Interviewer: A tryptophan on a strand of the target sits at the heart of this site. The target is an N-acetylmuramoyl-L-alanine amidase from Clostridium, and the design is a 63-residue minibinder.

Target sequence: MKNIDEQFISYNRAVRSYIPVYIVIHDTGDPGASAQNEHDYFAGGNRNASADFFIDSDSIIQIIDTDTYYSWHCGDGKGEYGITNSNSLGIEMCLEADGKPSEDTVMNTVDLTRYLMNKYDIGINNVVRHYDASRKICPNSFCDNNWSRWYDFKDKLCSFTIRGEWRLENNKWWYKHEDGSCTRNGWEKINGSWYLFDGDGWMLYNWKKSGGKWYYLGNLEDGSMKSGWLLQNNNWYYLGDEGDGAMKTDWQKIDGEWYYFNNEGIMQTGWIKYNDKDYCLYSNGAMIRNCELYGYRFMEDGMAIKI

Starting binder sequence: MTLKEIIQKLLESGEITESQYISAMKQAEELGLATDEDVKKMEEYLENKDYDNLLYLLEKLIN

Co-folded model of the target and the binder:
Amino acid sequence: MKNIDEQFISYNRAVRSYIPVYIVIHDTGDPGASAQNEHDYFAGGNRNASADFFIDSDSIIQIIDTDTYYSWHCGDGKGEYGITNSNSLGIEMCLEADGKPSEDTVMNTVDLTRYLMNKYDIGINNVVRHYDASRKICPNSFCDNNWSRWYDFKDKLCSFTIRGEWRLENNKWWYKHEDGSCTRNGWEKINGSWYLFDGDGWMLYNWKKSGGKWYYLGNLEDGSMKSGWLLQNNNWYYLGDEGDGAMKTDWQKIDGEWYYFNNEGIMQTGWIKYNDKDYCLYSNGAMIRNCELYGYRFMEDGMAIKI
Amino acid sequence: MTLKEIIQKLLESGEITESQYISAMKQAEELGLATDEDVKKMEEYLENKDYDNLLYLLEKLIN
Repeated sequence: MKNIDEQFISYNRAVRSYIPVYIVIHDTGDPGASAQNEHDYFAGGNRNASADFFIDSDSIIQIIDTDTYYSWHCGDGKGEYGITNSNSLGIEMCLEADGKPSEDTVMNTVDLTRYLMNKYDIGINNVVRHYDASRKICPNSFCDNNWSRWYDFKDKLCSFTIRGEWRLENNKWWYKHEDGSCTRNGWEKINGSWYLFDGDGWMLYNWKKSGGKWYYLGNLEDGSMKSGWLLQNNNWYYLGDEGDGAMKTDWQKIDGEWYYFNNEGIMQTGWIKYNDKDYCLYSNGAMIRNCELYGYRFMEDGMAIKI
Repeated sequence: MTLKEIIQKLLESGEITESQYISAMKQAEELGLATDEDVKKMEEYLENKDYDNLLYLLEKLIN
């Protein structure tokens, strides 16, 4: 990893009352501007915006003393997403003249992110996009093809797999790295699957909450993060696409069909009311639409009108 | 019947969606073969339209 060049600024910061529990990834939106250019801009006066780190192909510059202060990089999402300036770290990838970060910039960002994950005990599912904090399309350079470059970035965070072996002790699994270390309070991708470890390094299993989201990790003998459709106790859950794993709630469009999941992630069937409108879901969970059933006309969007 | 044929019957009866079917078929391929005894139980549930028990046994086999 390149050395962190500490160039702390006196503007565009506030005193931290919370430890950071998220890392938020941005790009600068400034094609051709270096990390030093970005530092100099935010050091030069009040901007009502900032970040903690700027990264280009040549350098990693820290502009905020993150142990004491927080930057103004993502706002508060109107309280909707639980990710705020005060509970997170903001990392900005600089862009080349073509509006994309160089491969060296991306790899320097991977290295810094792994360092900060270890320093602040932040798990992989709390490494998020600005998009996750506020629905701003950021990092915009990663959003194409359903965010495929974002998921590639997250895979790179885990592609530094230290060789190791699984160990079973007192009916608890842990993964011993070749250097004798193990992952604690975080996720690790091992042999193509994601695992979550507690503060003592024990593999977690069953339903676990991480980064404000629920995950299913299989049984005691498994531990691997599940994705896609899950059938459990005659209830359907949706755990996102491959590589996601987060339990979905509310309306979800999955392979061309609409489904509704309650706050516990359980797929609903039958009649529901949403925003003062009536909807009905078949026994398989698919939203009824474009037909007449039960004395109702169901519109294309599923809204039911009594007839 | 095979496990895959039973999952297809669940789709044809409207008890699962095409999205759920694709996911269940992928998981069935990864697990290899169910026992003949399991399949016979599933066939009995399917014939009796006991979809709750059928889905419960399917859950056990693909999870």

How does the binder meet that tryptophan?

Designer: The structures and outcomes here are all computational predictions, judged at the interface rather than measured. The binder's second helix lies against that residue, target Trp229, while its fourth helix runs along target Leu231 to Asn234. Each variant is compared with the baseline, meaning the best design so far.

Interviewer: What happens with Gln20→Ser/Leu55→Asp?

Designer: Binder Gln20, in the second helix, rests against target Trp229 and Trp236 and hydrogen-bonds to the backbone of Asn284. Binder Leu55, in the fourth, meets target Leu231. The variant is a poorer predicted binder, with no reliable placement on the target. Serine may be too short, and aspartate puts a charge beside a nonpolar side chain, but their effects can't be separated.

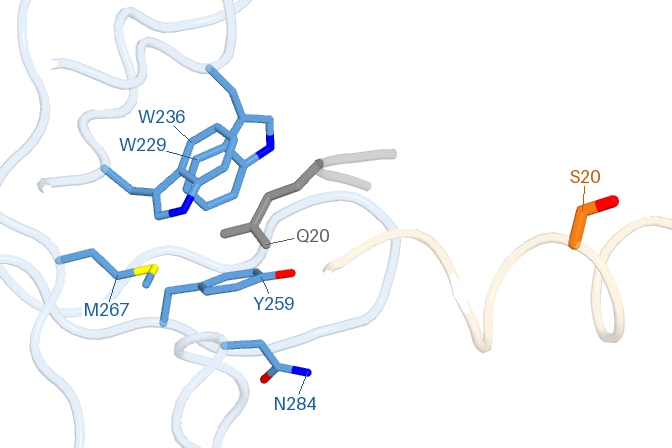
Gln20→Ser overlaid on the earlier pose, with the old side chain gray, the new one orange, and target Trp229, Trp236, Tyr259, Met267 and Asn284 blue. Only one of the repeated predictions is pictured each time, with dashes for its possible hydrogen bonds; the text follows the consensus of the predictions, so the two can differ.

Interviewer: And Glu59→Ser?

Designer: From the fourth helix, Glu59 contacts target Leu231 and Gln232 and hydrogen-bonds to the backbone of Asn233. Serine makes this baseline a poorer predicted binder. Its pose is uncertain, so the contacts offer no explanation.

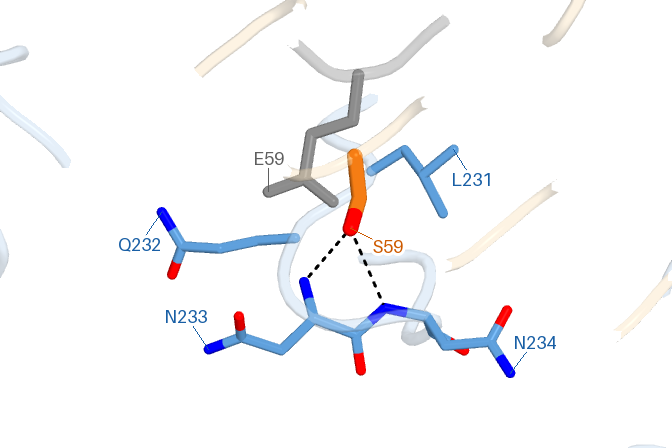
Glu59→Ser beside target Leu231, Gln232, Asn233 and Asn234.

Interviewer: What about Glu59→Asn?

Designer: This replaces the same glutamate along target Leu231 to Asn233, and it too gives a poorer predicted binder. No dependable pose emerges. Asparagine can form hydrogen bonds, but that ability alone appears insufficient here.

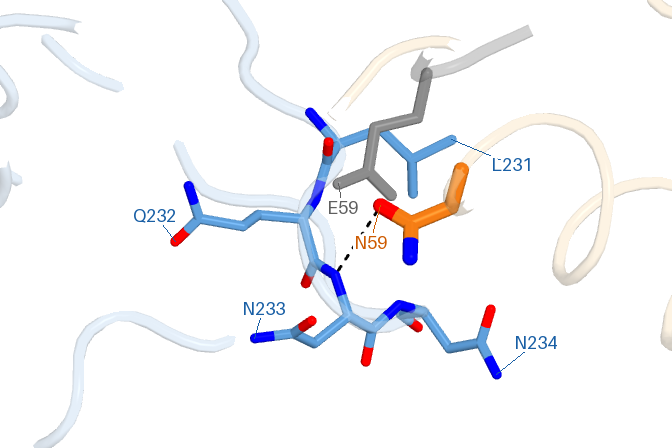
Glu59→Asn with the target stretch from Leu231 to Asn234.

Interviewer: How does Gln20→Phe fare?

Designer: Gln20 touches both target tryptophans while bonding to the Asn284 backbone. With phenylalanine, the design is a poorer predicted binder and can't be placed with confidence. A ring might seem suited to tryptophan neighbours, but it can't make that hydrogen bond and may be too bulky.

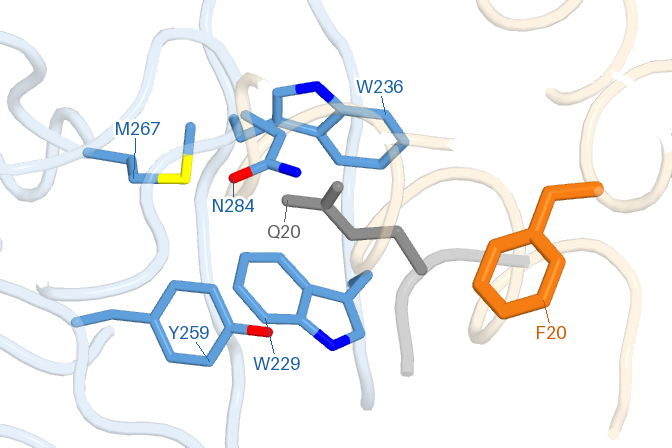
Gln20→Phe laid onto the earlier pose, near target Trp229, Trp236 and Asn284.

Interviewer: What does Ser19→Lys do?

Designer: Binder Ser19 nestles against target Trp229 and Asp255, hydrogen-bonding to both. The result is a poorer predicted binder whose position is unresolved. Lysine could in principle pair with the aspartate, but it is probably too long for a spot that a small hydroxyl fits.

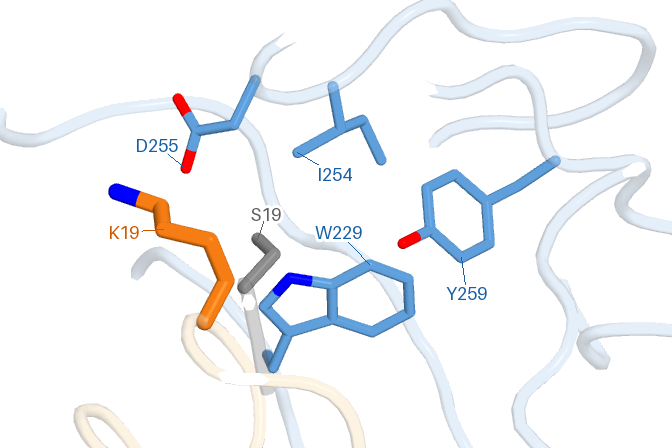
Ser19→Lys among target Trp229, Ile254, Asp255 and Tyr259.

Interviewer: And Gly14→Tyr/Leu55→Tyr?

Designer: Gly14, in a binder loop, bonds through its backbone to target Asn284, and Leu55 leans on target Leu231. Together the edits yield a poorer predicted binder with no trustworthy pose. Glycine allows backbone shapes that other residues resist, so the loop may be strained, though either tyrosine could be responsible.

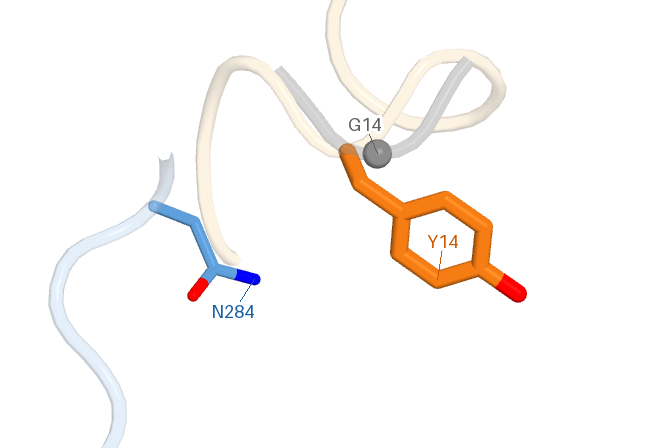
Gly14→Tyr next to target Asn284.

Interviewer: What comes of Ile22→Lys?

Designer: Ile22, in the second helix, has no lasting contact with the target. This variant is a better predicted binder, and Lys22 joins the baseline. The lysine only grazes target Asp255. Attraction between opposite charges may help, as may replacing a nonpolar side chain, but so faint a contact settles little.

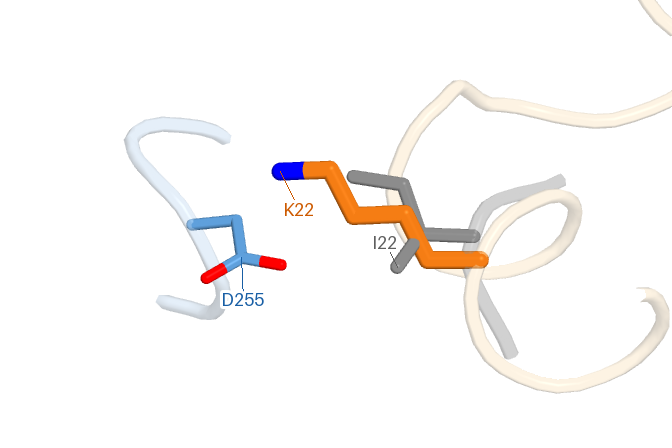
Ile22→Lys with target Asp255.

Interviewer: From there, what about Lys22→Leu/Gln27→Phe?

Designer: Both sit in the second helix, where Lys22 brushes target Asp255 and Gln27 just reaches target Trp229. The variant is a far poorer predicted binder, lacking any convincing placement. Losing the charge could matter, as could crowding the tryptophan with a ring; the pair doesn't tell us which.

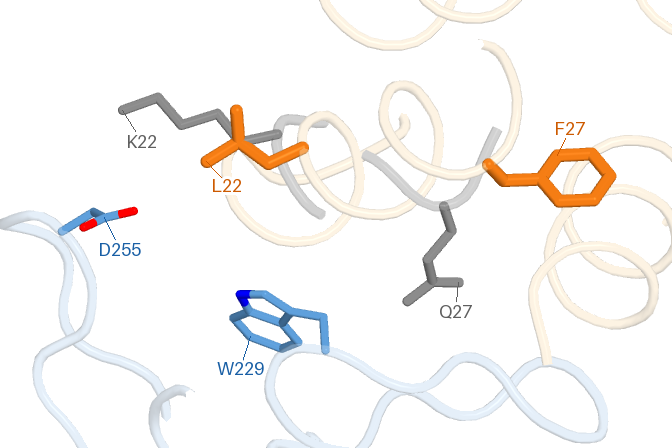
Lys22→Leu/Gln27→Phe superimposed on the earlier pose, with target Trp229 and Asp255.

Interviewer: How about Thr17→Trp?

Designer: The binder's loop residue Thr17 hydrogen-bonds to target Tyr259 and lies against both it and Asn284. Tryptophan makes a much poorer predicted binder, and the pose becomes unreliable. The likely trouble is that a large ring replaces a compact side chain and removes its hydroxyl.

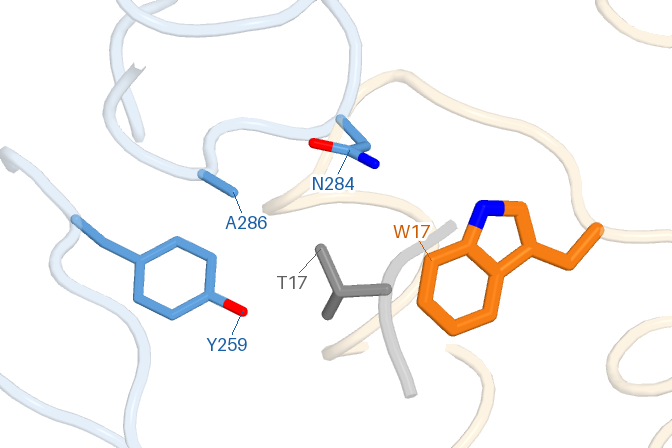
Thr17→Trp laid onto the earlier pose, by target Tyr259, Asn284 and Ala286.

Interviewer: What does Glu59→Ser do on the current baseline?

Designer: Glu59 still touches target Leu231 and Gln232 and bonds to the Asn233 backbone. This time serine gives a better predicted binder and is carried forward. Ser59 rests on Leu231, and binder Tyr56 gains contact with target Asn233 and a backbone hydrogen bond to Asn234. Meanwhile, binder Ser19 loses its packing against Trp229 and its bond to Asp255.

The smaller side chain may let the fourth helix settle differently. Yet only Lys22 distinguishes this from the earlier serine variant, so the edit's value seems to depend on the rest of the binder.

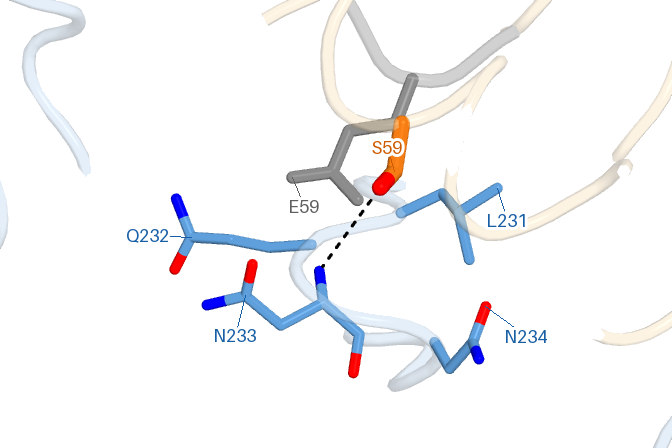
Glu59→Ser alongside target Leu231, Gln232, Asn233 and Asn234.

Interviewer: And Gln20→Phe in this setting?

Designer: Gln20 retains its contacts with target Trp229, Trp236 and the Asn284 backbone. Replacing it produces a far poorer predicted binder, again without a settled pose. Phenylalanine loses on both baselines, which suggests this spot needs glutamine's slim shape and polar tip.

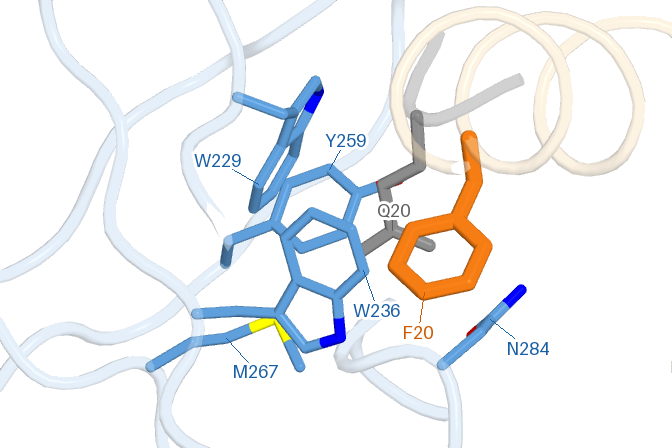
Gln20→Phe among target Trp229, Trp236, Tyr259, Met267 and Asn284.

Interviewer: What about Leu55→Phe/Tyr56→His?

Designer: In the fourth helix, Leu55 meets target Leu231, while Tyr56 lies against target Asn233 and Asn234, its backbone bonding to the latter. As a predicted binder, the variant is about level with the baseline, which stays. Phe55 keeps the Leu231 contact; His56 keeps the backbone bond but loses the packing against both asparagines.

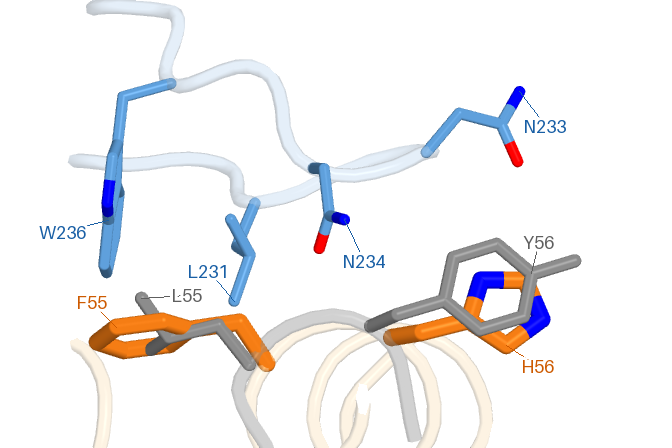
Leu55→Phe/Tyr56→His with target Leu231, Asn233, Asn234 and Trp236.

Interviewer: And Leu55→Phe alone?

Designer: Only the leucine facing target Leu231 changes. That makes a better predicted binder, so Phe55 enters the baseline. It still contacts Leu231, binder Leu58 now does too, and Ser59 reaches target Asn233. The larger nonpolar side chain plausibly improves the fit around Leu231. By comparison, His56 appears to cancel this gain in the paired variant, perhaps through the lost tyrosine packing.

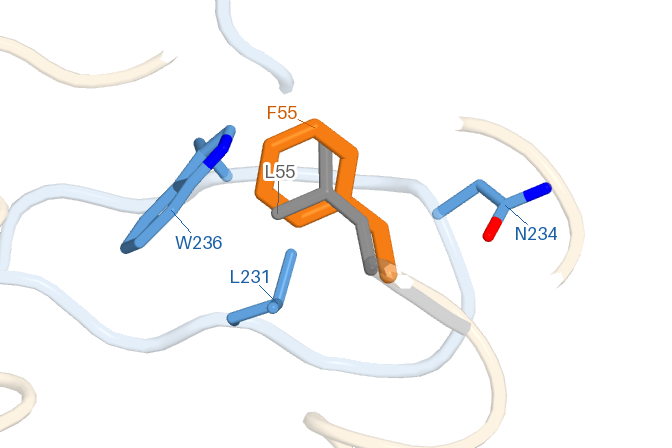
Leu55→Phe near target Leu231, Asn234 and Trp236.

Interviewer: What happens with Leu31→Tyr/Leu33→Lys?

Designer: Neither Leu31, in the second helix, nor Leu33, in the following loop, touches the target consistently. The pair gives a better predicted binder, and both edits are kept. Tyr31 hydrogen-bonds to target Lys226, while Lys33 makes no steady contact. The new bond may contribute, or the benefit may come from replacing leucines with more polar residues.

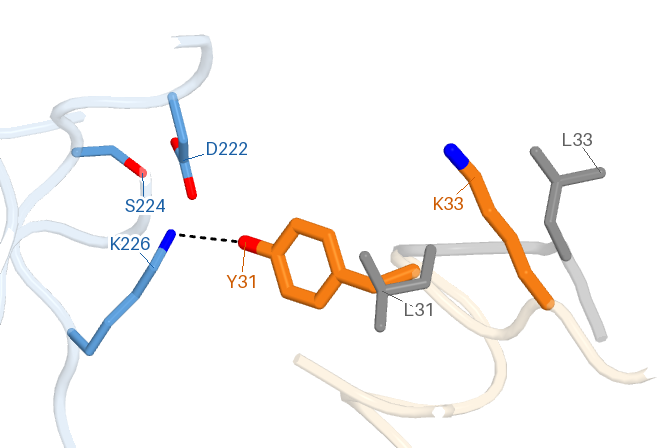
Leu31→Tyr/Leu33→Lys with target Asp222, Ser224 and Lys226.

Interviewer: How does Tyr31→Arg fare?

Designer: It removes the tyrosine bonded to target Lys226. The variant is a comparable predicted binder, so Tyr31 stays. Arg31 puts its positive charge near that lysine, which would ordinarily be unfavorable. The contacts don't explain this tolerance, but it suggests that the tyrosine's bond isn't essential to the previous gain.

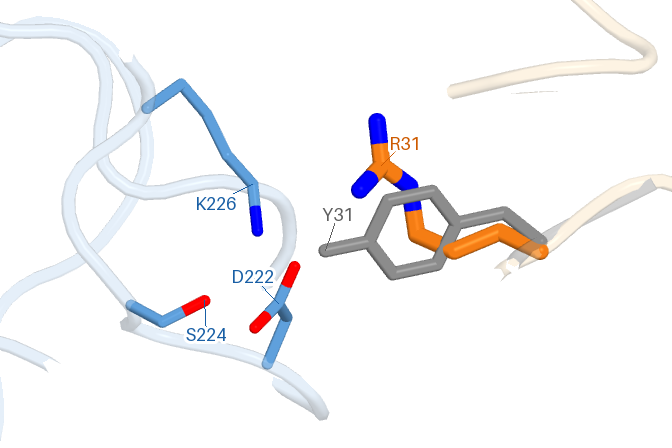
Tyr31→Arg beside target Asp222, Ser224 and Lys226.

Interviewer: Which design ranks highest overall?

Designer: The one carrying Ile22→Lys/Leu31→Tyr/Leu33→Lys/Leu55→Phe/Glu59→Ser. It is a far better predicted binder than the start, with a confidently modelled interface.

Final binder sequence: MTLKEIIQKLLESGEITESQYKSAMKQAEEYGKATDEDVKKMEEYLENKDYDNLFYLLSKLIN

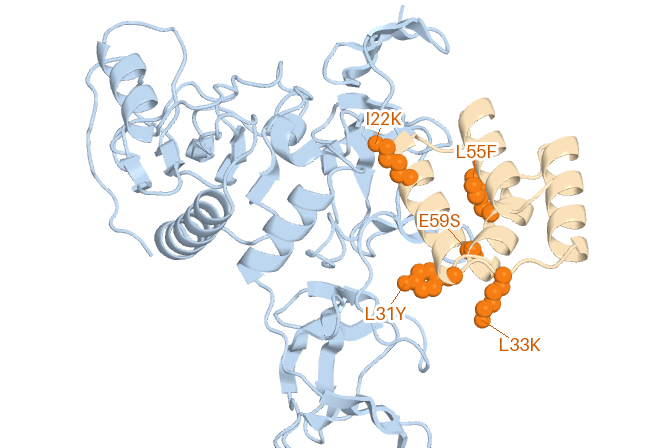
The whole final complex, with the target pale blue, the binder pale orange and the side chains that differ from the start as orange spheres.

Interviewer: So what does this target want from a binder?

Designer: Around target Trp229, Trp236 and Tyr259, the predictions favor small or slender polar side chains that both pack and hydrogen-bond: binder Thr17, Ser19, Gln20 and Ser23. Binder Gln27 adds a bond to the Trp229 backbone, and the backbone of Gly14 holds target Asn284.

At target Leu231 they favor nonpolar packing from binder Phe55 and Leu58, with Tyr56 beside target Asn233. A small Ser59 suits this stretch, though it helps only with Lys22 present. In the final model, binder Ser59 and Lys60 bond to Asn233, and Asn63 to the Leu231 backbone. At the edges, the predictions prefer lysine at binder position 22 and more polar residues at 31 and 33, taken together.

They argue against tryptophan at binder position 17, lysine at 19, phenylalanine at 20 and probably histidine at 56. Although the site is rich in aromatic rings, the predictions favor keeping the binder's polar contacts beside them and adding nonpolar bulk against target Leu231.